Mutating a minibinder against nucleoside 2-deoxyribosyltransferase

The target is nucleoside 2-deoxyribosyltransferase from Prochlorococcus.

Target sequence: MKKKLYLANSYGFSKQTKKLLPEFIKIFQDLNIEVYEPFERTKHLINNKNYWAYEIAKTNFKDLNSCDCIFAIVNGNPPDEGVMVEIGIATALKKEIFLFRDDFRNCADSDQYPLNLMLFVGISKKNWQKNYFETLEDIKNPKKNFLKWAEWKK

Starting binder sequence: MSEEEVEAAEFLAREGQKIIRGEPPNLEEIERVFRRFGRFVAELNTDDAAYDAFTARYSPEELRRLSAGMRALYRAHPELRRRLRRLAQ

The predicted pose of the binder on its target:
């Protein structure tokens, strides 16, 4: 049975950054992962009825809850609020959490973590780097946890 | 932003690329850049409009390389990252 991945991102808000999503999706699909990309999943709701923004949020929550992991693109200073909330939900639901950031701006409160410490509380205290990716190539690094997770059989 | 400010940021990224390759960075020149352009570099870190204007100059591949260099520099020299935080206050 295919593992399910929620691709949390703010790239879908702009045509410039939306063009970056296919590279991520290709990596996941080549690993036989079912990808839930929230902008594609919810685009039919926009301006379609009253409270369409709420229906988008509800769909995203349902999708995240149905997935085995969150893979979150956390570029920005700070990262997108919606993405940060979704990481918090995934933490509470005890989902696997993977973070991607190739932004050079520093938004960390300390030297111990590259981002706000709450984004890491659902990940290993000492080995969080194995769930944290700064390049597309590093996502498939066999010494890191994403490829191990993707290839692990129930 | 001025051409000199842009060149200063690109210089820092190139010094970070040297670190990635295992080559020593020019710490003396990095210090000179921070003395003269530190507020601009701090502005790139904290002001979305400055960041967007700066990064719009580059292709995705160029930006990835530039970003990798900047991150490598700050990882190797966390005192520079702390200096940027102080300049932003």
């Amino acid at each position: 049975m295919k593992k399910k991945l929620y691709l949390a991102n703010s790239y879908g808000f702009s045509k410039q950054t939306k063009k970056l999503l296919p590279e991520f999706i290709k990596i996941f699909q080549d690993l036989n992962i079912e990808v839930y990309e929230p902008f594609e999943r919810t685009k039919h709701l926009i301006n379609n009825k009253n409270y369409w923004a709420y229906e988008i949020a509800k769909t995203n929550f349902k999708d995240l809850n149905s997935c085995d992991c969150i893979f979150a693109i956390v570029n920005g200073n700070p990262p997108d609020e919606g993405v940060m909330v979704e990481i918090g939900i995934a933490t509470a639901l005890k989902k696997e959490i993977f973070l991607f950031r190739d932004d050079f701006r520093n938004c960390a409160d300390s030297d111990q973590y590259p981002l706000n410490l709450m984004l890491f509380v659902g990940i290993s205290k000492k080995n969080w780097q194995k769930n944290y990716f700064e390049t597309l190539e590093d996502i498939k690094n066999p010494k890191k946890n994403f490829l191990k997770w993707a290839e692990w059989k129930k | 932003m001025s051409e000199e400010e842009v060149e200063a940021a690109e210089f820092l990224a190139r010094e970070g690329q040297k670190i990635i390759r295992g080559e020593p960075p020019n710490l003396e020149e990095i210090e000179r850049v921070f003395r003269r352009f530190g507020r601009f570099v701090a502005e790139l870190n904290t002001d979305d409009a400055a960041y967007d204007a700066f990064t719009a100059r580059y292709s995705p591949e160029e930006l990835r390389r530039l970003s990798a260099g900047m991150r490598a520099l700050y990882r190797a020299h966390p005192e520079l990252r702390r200096r940027l935080r102080r300049l932003a206050q």

Every structure and binding outcome here comes from computation rather than experiment.

Once F34M, T55A and E79Y are introduced, the starting design becomes a weaker binder in the prediction. Binder positions 34 and 79 make no steady target contact before or after, and T55, in helix 3, only grazes the target's F104, a touch that alanine loses. Other binder contacts shift in both directions, so the cause is unclear. The starting design remains the parent, the best so far and the base for the next mutations.

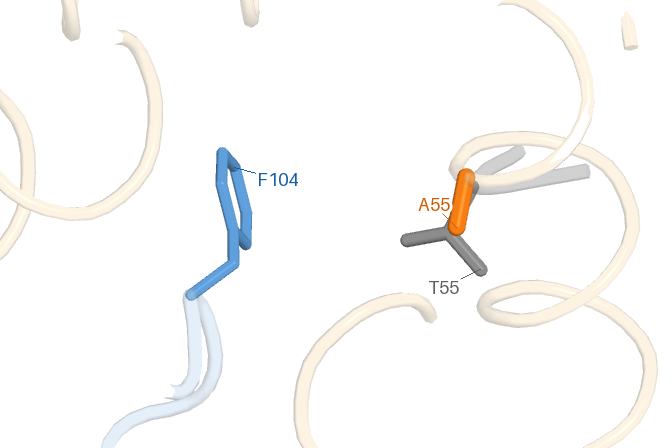
T55A near the target's F104, with the old side chain gray, the new one orange and target residues blue. Dashes in these pictures mark polar contacts in a single prediction; a bond that most other predictions lack is treated as absent in the text.

Consider F54K and R81G, which together are predicted to worsen binding greatly. In the parent, F54 in helix 3 packs against the target's F104, while R81 in helix 5 lies against the target's N106 and forms a salt bridge with its D111. The mutant cannot be placed confidently on the target. Lysine puts a charge beside an aromatic ring, and glycine removes a side chain and tends to loosen helices, so either could be responsible. Both are dropped.

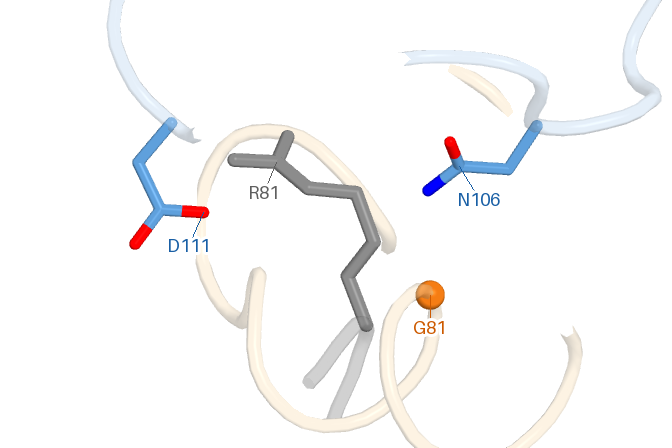
R81G with the target's N106 and D111.

Relative to the parent, the design with N45Q and S67Q is predicted to bind about the same. In helix 2, Q45 keeps its backbone hydrogen bond to the target's N77 and its packing on R105, but loses hold of N106. In helix 4, Q67 spreads across the target's D102, D103 and F104, keeping serine's hydrogen bond to the F104 backbone while losing the one to D102. Gains and losses may cancel, and the parent stays.

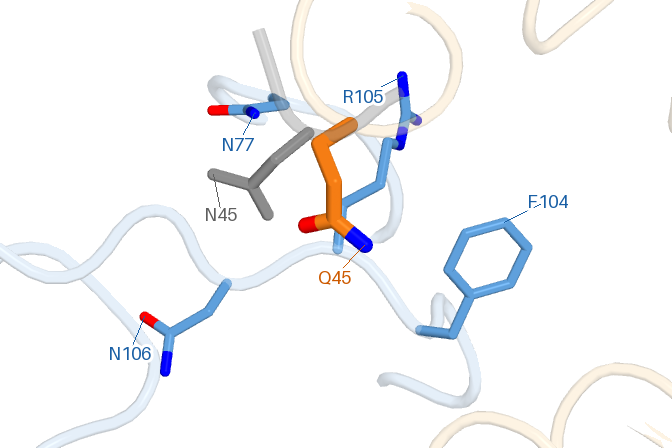
N45Q with the target's N77, F104, R105 and N106.

The bottom line on Y51R, Y74R and R75M is much poorer predicted binding, with no reliable pose. The parent's Y51, in helix 3, rests against the target's F104 and R105, so arginine here would trade an aromatic surface for a positive charge next to another. In helix 4, Y74R adds a charge near the target's F104, and methionine cannot make R75's salt bridge to the target's E134. Any of these could hurt, and none is kept.

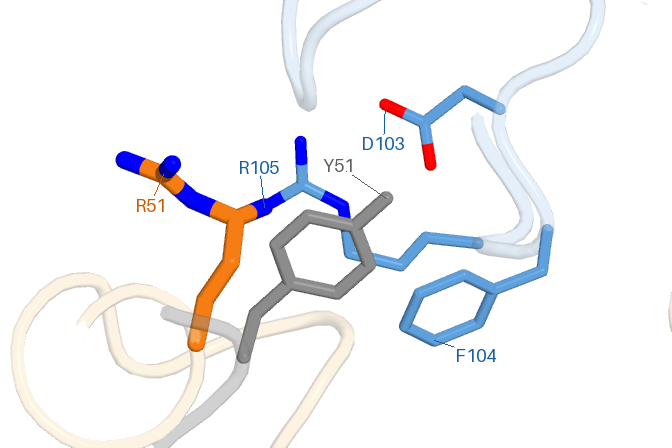
Y51R with the target's D103, F104 and R105.

In the presence of M70A, R71I and R85L, modelled binding appears greatly diminished. The parent's R71, in helix 4, forms a salt bridge with the target's E134 and a hydrogen bond to the backbone of its D102. Isoleucine still packs there but can make neither polar interaction. The binder's A70 still meets the target's F104, with less surface than methionine offers, and position 85 hardly reaches the target either way. Losing R71 is a plausible but unproven cause, and the parent is unchanged.

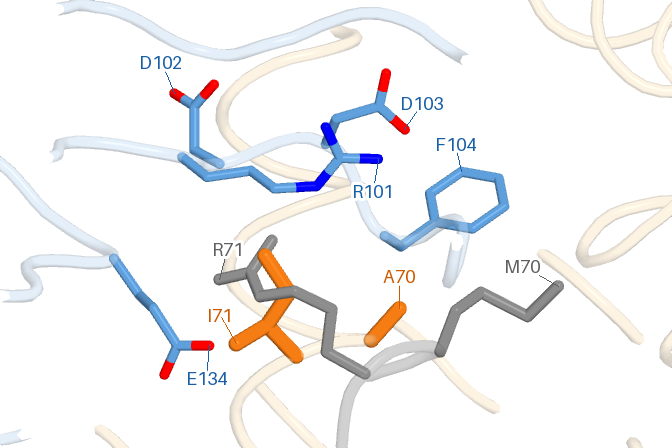
R71I and M70A with the target's R101, D102, D103, F104 and E134.

Here is the takeaway for D48Q, S67Q and M70L: predicted binding improves. In helix 3, Q48 replaces a salt bridge to the target's R105 with a hydrogen bond. Q67 packs on the target's D103 and F104 and bonds to the F104 backbone, while L70 keeps a hydrophobic side chain against that ring. The binder's L44 joins the packing on F104 as its F54 and L66 withdraw. A better fit around the ring may explain the gain, though no single mutation can claim it. This design becomes the parent.

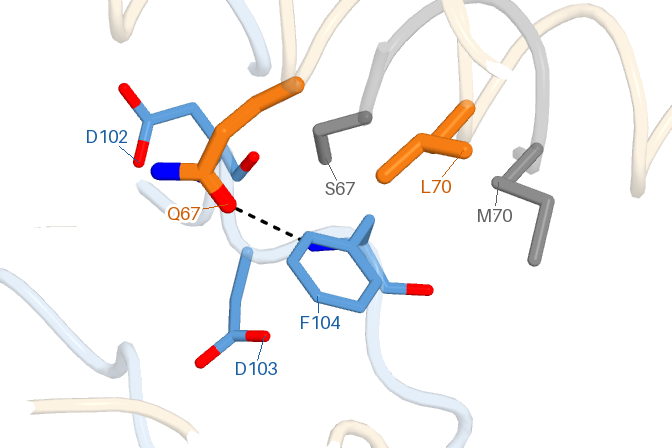
S67Q and M70L with the target's D102, D103 and F104.

Once N45Q and L66I are introduced, the design becomes a tighter binder in the model. Q45 makes the same contacts as asparagine, with the target's N77, R105 and N106, and binder position 66 has no steady target contact before or after. The contacts therefore do not explain the gain. Notice, though, that Q45 now keeps the hydrogen bond to the N106 backbone that it lost earlier, so a mutation's behavior can depend on its surroundings. Both mutations carry forward.

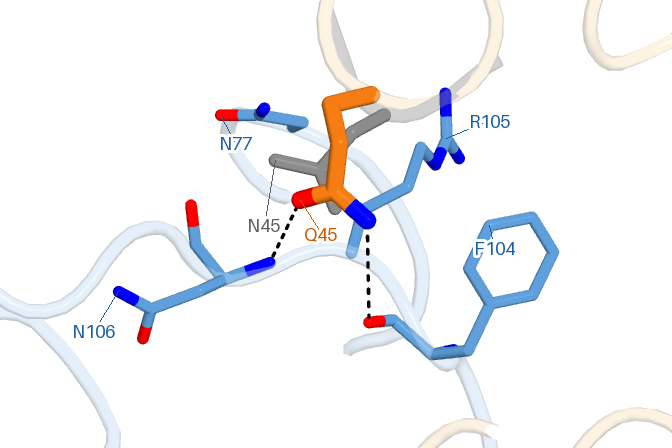
N45Q with the target's N77, F104, R105 and N106.

Consider P60Q, R64S, L70I and R71N, all in helix 4, which are predicted to weaken binding sharply. Q60 still meets the target's L20, and I70 its F104. S64, however, gives up a salt bridge to the target's E23 and packing on its L136. N71 can hydrogen-bond to the target's E134, but loses the salt bridge and no longer reaches D102 or D103. Short neutral side chains seem poor substitutes for arginines facing these acidic residues. The parent stays.

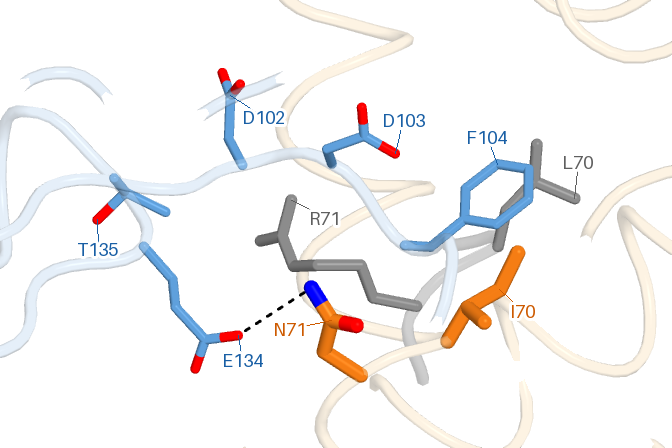
R71N and L70I with the target's D102, D103, F104, E134 and T135.

Relative to the parent, the design with Q45A and T55V is expected to bind far worse. A45 retains the bond to the target's N77, which needs only the binder's backbone, but loses the packing on R105 and the bond to N106. Valine resembles threonine in shape but lacks the hydroxyl, and the hydrogen bond that T55 makes to the target's Q16 in this parent disappears. The binder's L44 and Q67 also stop packing on the target's F104, suggesting a wider disturbance. Neither mutation is kept.

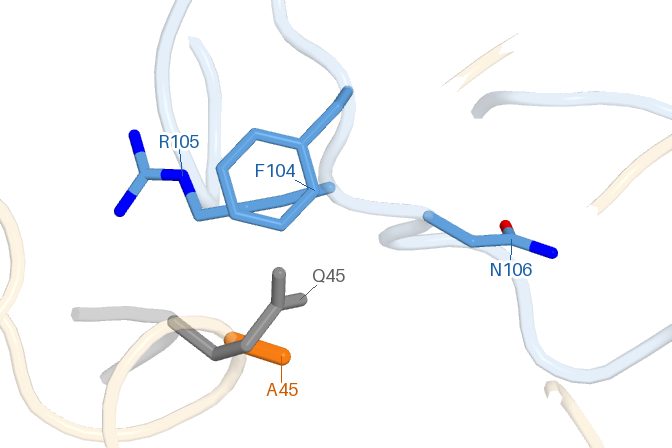
Q45A with the target's F104, R105 and N106.

The bottom line on P60G, Q67R, R71Y and Y74F is far poorer predicted binding, and the model finds no convincing pose. In the parent, P60 packs on the target's L20, Y74 skims its F104, and Q67 and R71 both hold its loop from D102 to F104. Tyrosine cannot reproduce R71's salt bridge to the target's E134, and arginine may be too large at 67. Without a pose these remain guesses, and the parent stands.

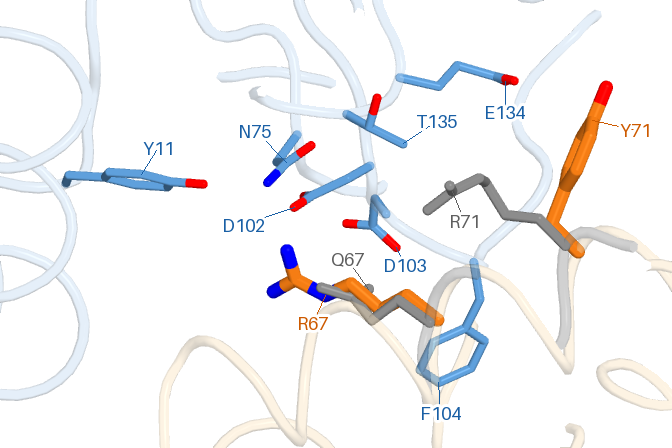
R71Y and Q67R, laid onto the parent's pose, with the target's Y11, N75, D102, D103, F104, E134 and T135.

In the presence of E10R, Q67N, A68E and L70M, predicted binding falls steeply. N67 keeps glutamine's contacts, M70 still packs on the target's F104, R10 makes no steady contact, and E68 just brushes the target's T135. The binder's Y51 and R71 do lose their packing on the target's D103, perhaps because the helices sit differently, but the contacts hardly account for so large a drop. All four mutations are discarded.

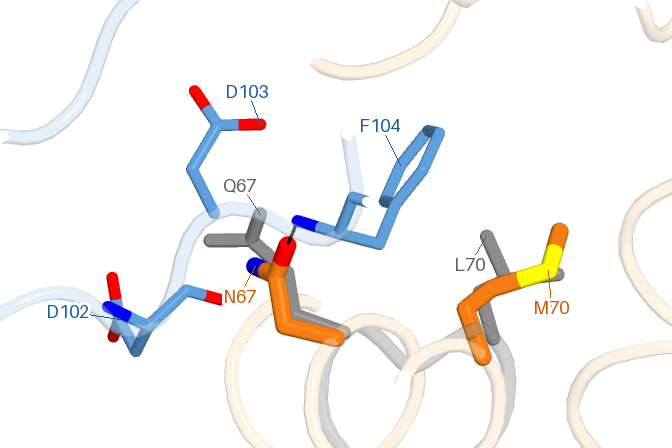
Q67N and L70M with the target's D102, D103 and F104.

Here is the takeaway for Y74F and R75H: computed binding deteriorates. F74 packs against the target's F104, which tyrosine only grazed. Histidine at 75 is shorter than arginine and usually uncharged, and the salt bridge to the target's E134 disappears. That loss may outweigh the extra aromatic contact, although neither mutation is tested alone. The parent is retained.

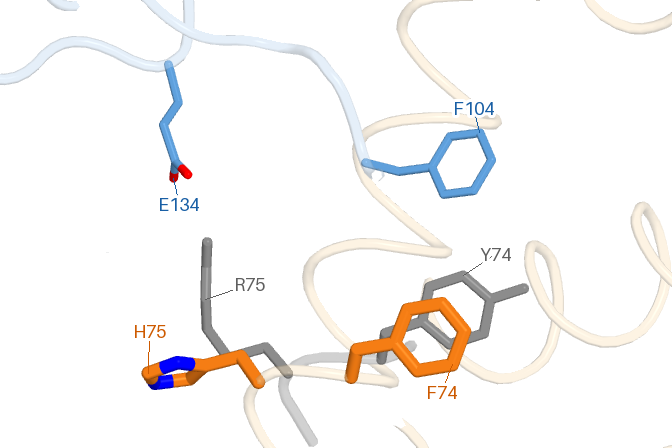
Y74F and R75H with the target's F104 and E134.

Once T55A and R81L are introduced, the design becomes a tighter predicted binder. L81 packs on the target's N106 as arginine did, and since R81 has no salt bridge in this parent, none is sacrificed. The binder's R85 gains a hydrogen bond to N106, and its Q67 gains one to the target's D102 backbone. A55 gives up the bond to the target's Q16, so that bond looks dispensable, which points toward Q45A as the likelier problem in the earlier Q45A and T55V pair. This design is the new parent.

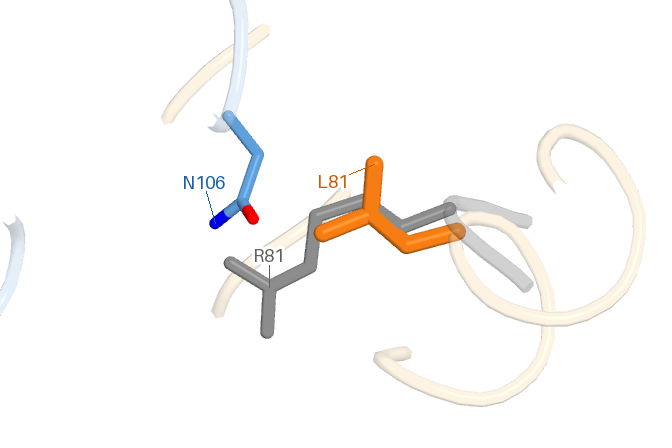
R81L with the target's N106.

Consider S2T, F11A, G38A and L63F, which together are predicted to improve binding. Only F63, in helix 4, reaches the target, with a light touch on F104. Elsewhere, the binder's Y51 regains packing on the target's D103, and its R71 regains a bond to the E134 backbone. Alanine favors helices more than glycine does, so G38A might steady helix 2, but the source of the gain is uncertain. All four carry forward.

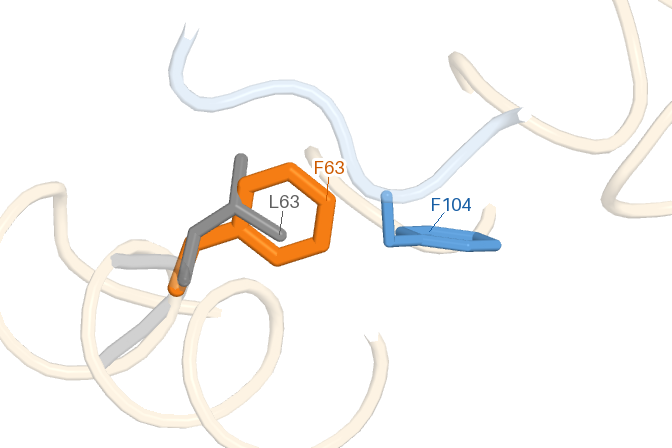
L63F with the target's F104.

Relative to the parent, the design with R64E and Q67S is predicted to bind much worse. E64 reverses the charge facing the target's E23, and that salt bridge is lost. S67 still touches the target's F104 but loses D103 and the hydrogen bonds to the D102 and F104 backbone. Serine made those bonds in the starting design, so their loss may reflect a shifted helix 4, as may the binder's P60 leaving the target's L20. The parent stays.

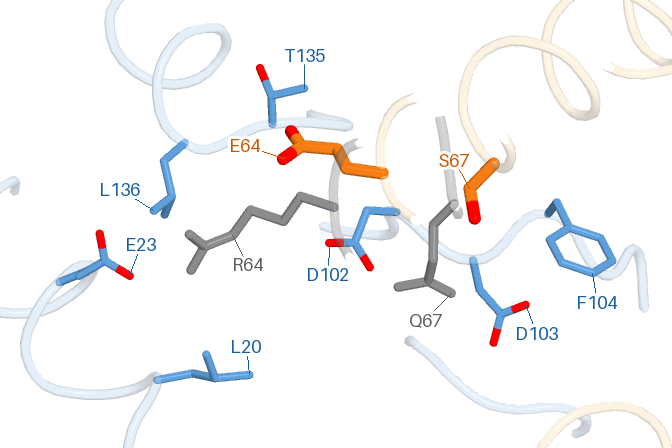
Q67S and R64E with the target's L20, E23, D102, D103, F104, T135 and L136.

The bottom line on Y51H and Q67N is much poorer modelled binding. H51 keeps the target's F104 and R105 but no longer reaches D103. N67 still bonds to the F104 backbone, yet loses its packing on D103 and F104 and its bond to D102. The binder's R71 also loses its salt bridge to the target's E134. Both replacements are smaller and may fill the site less well. Neither is kept.

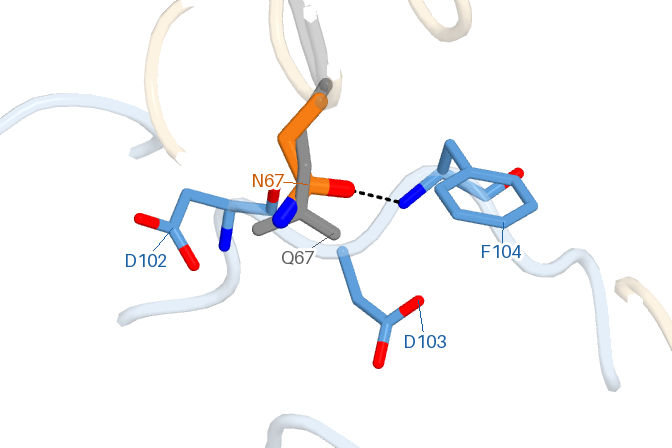
Q67N with the target's D102, D103 and F104.

The best design overall carries S2T, F11A, G38A, N45Q, D48Q, T55A, L63F, L66I, S67Q, M70L and R81L. It is predicted to bind far better than the start, with a confidently modelled interface.

Final binder sequence: MTEEEVEAAEALAREGQKIIRGEPPNLEEIERVFRRFARFVAELQTDQAAYDAFAARYSPEEFRRIQAGLRALYRAHPELLRRLRRLAQ

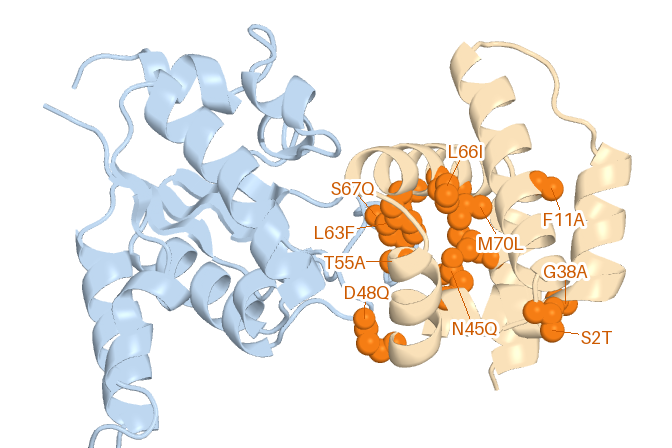
The final complex, with the target pale blue, the binder pale orange and side chains that differ from the start as orange spheres.

The predictions favor a binder that wraps the target's loop from D102 to N106. The ring of F104 wants hydrophobic company, supplied by the binder's L44, Y51 and L70. The loop's backbone wants hydrogen-bond partners, which the binder's Q45, Q67 and R71 provide. At the edge, the binder's Q48 bonds to the target's R105, and its L81 and R85 meet N106. Along helix 4, the predictions favor arginine at binder position 64, facing the target's E23, and at 71 and 75, facing its E134, while the binder's P60 rests on the target's L20.

They disfavor replacing those arginines, placing positive charge at binder positions 51, 54 or 74 near the target's F104, and shrinking the binder's Q45, Y51 or Q67. Because every design changes several residues at once, these preferences are inferences from combinations, best supported where the pattern recurs, as at binder positions 64, 67 and 71.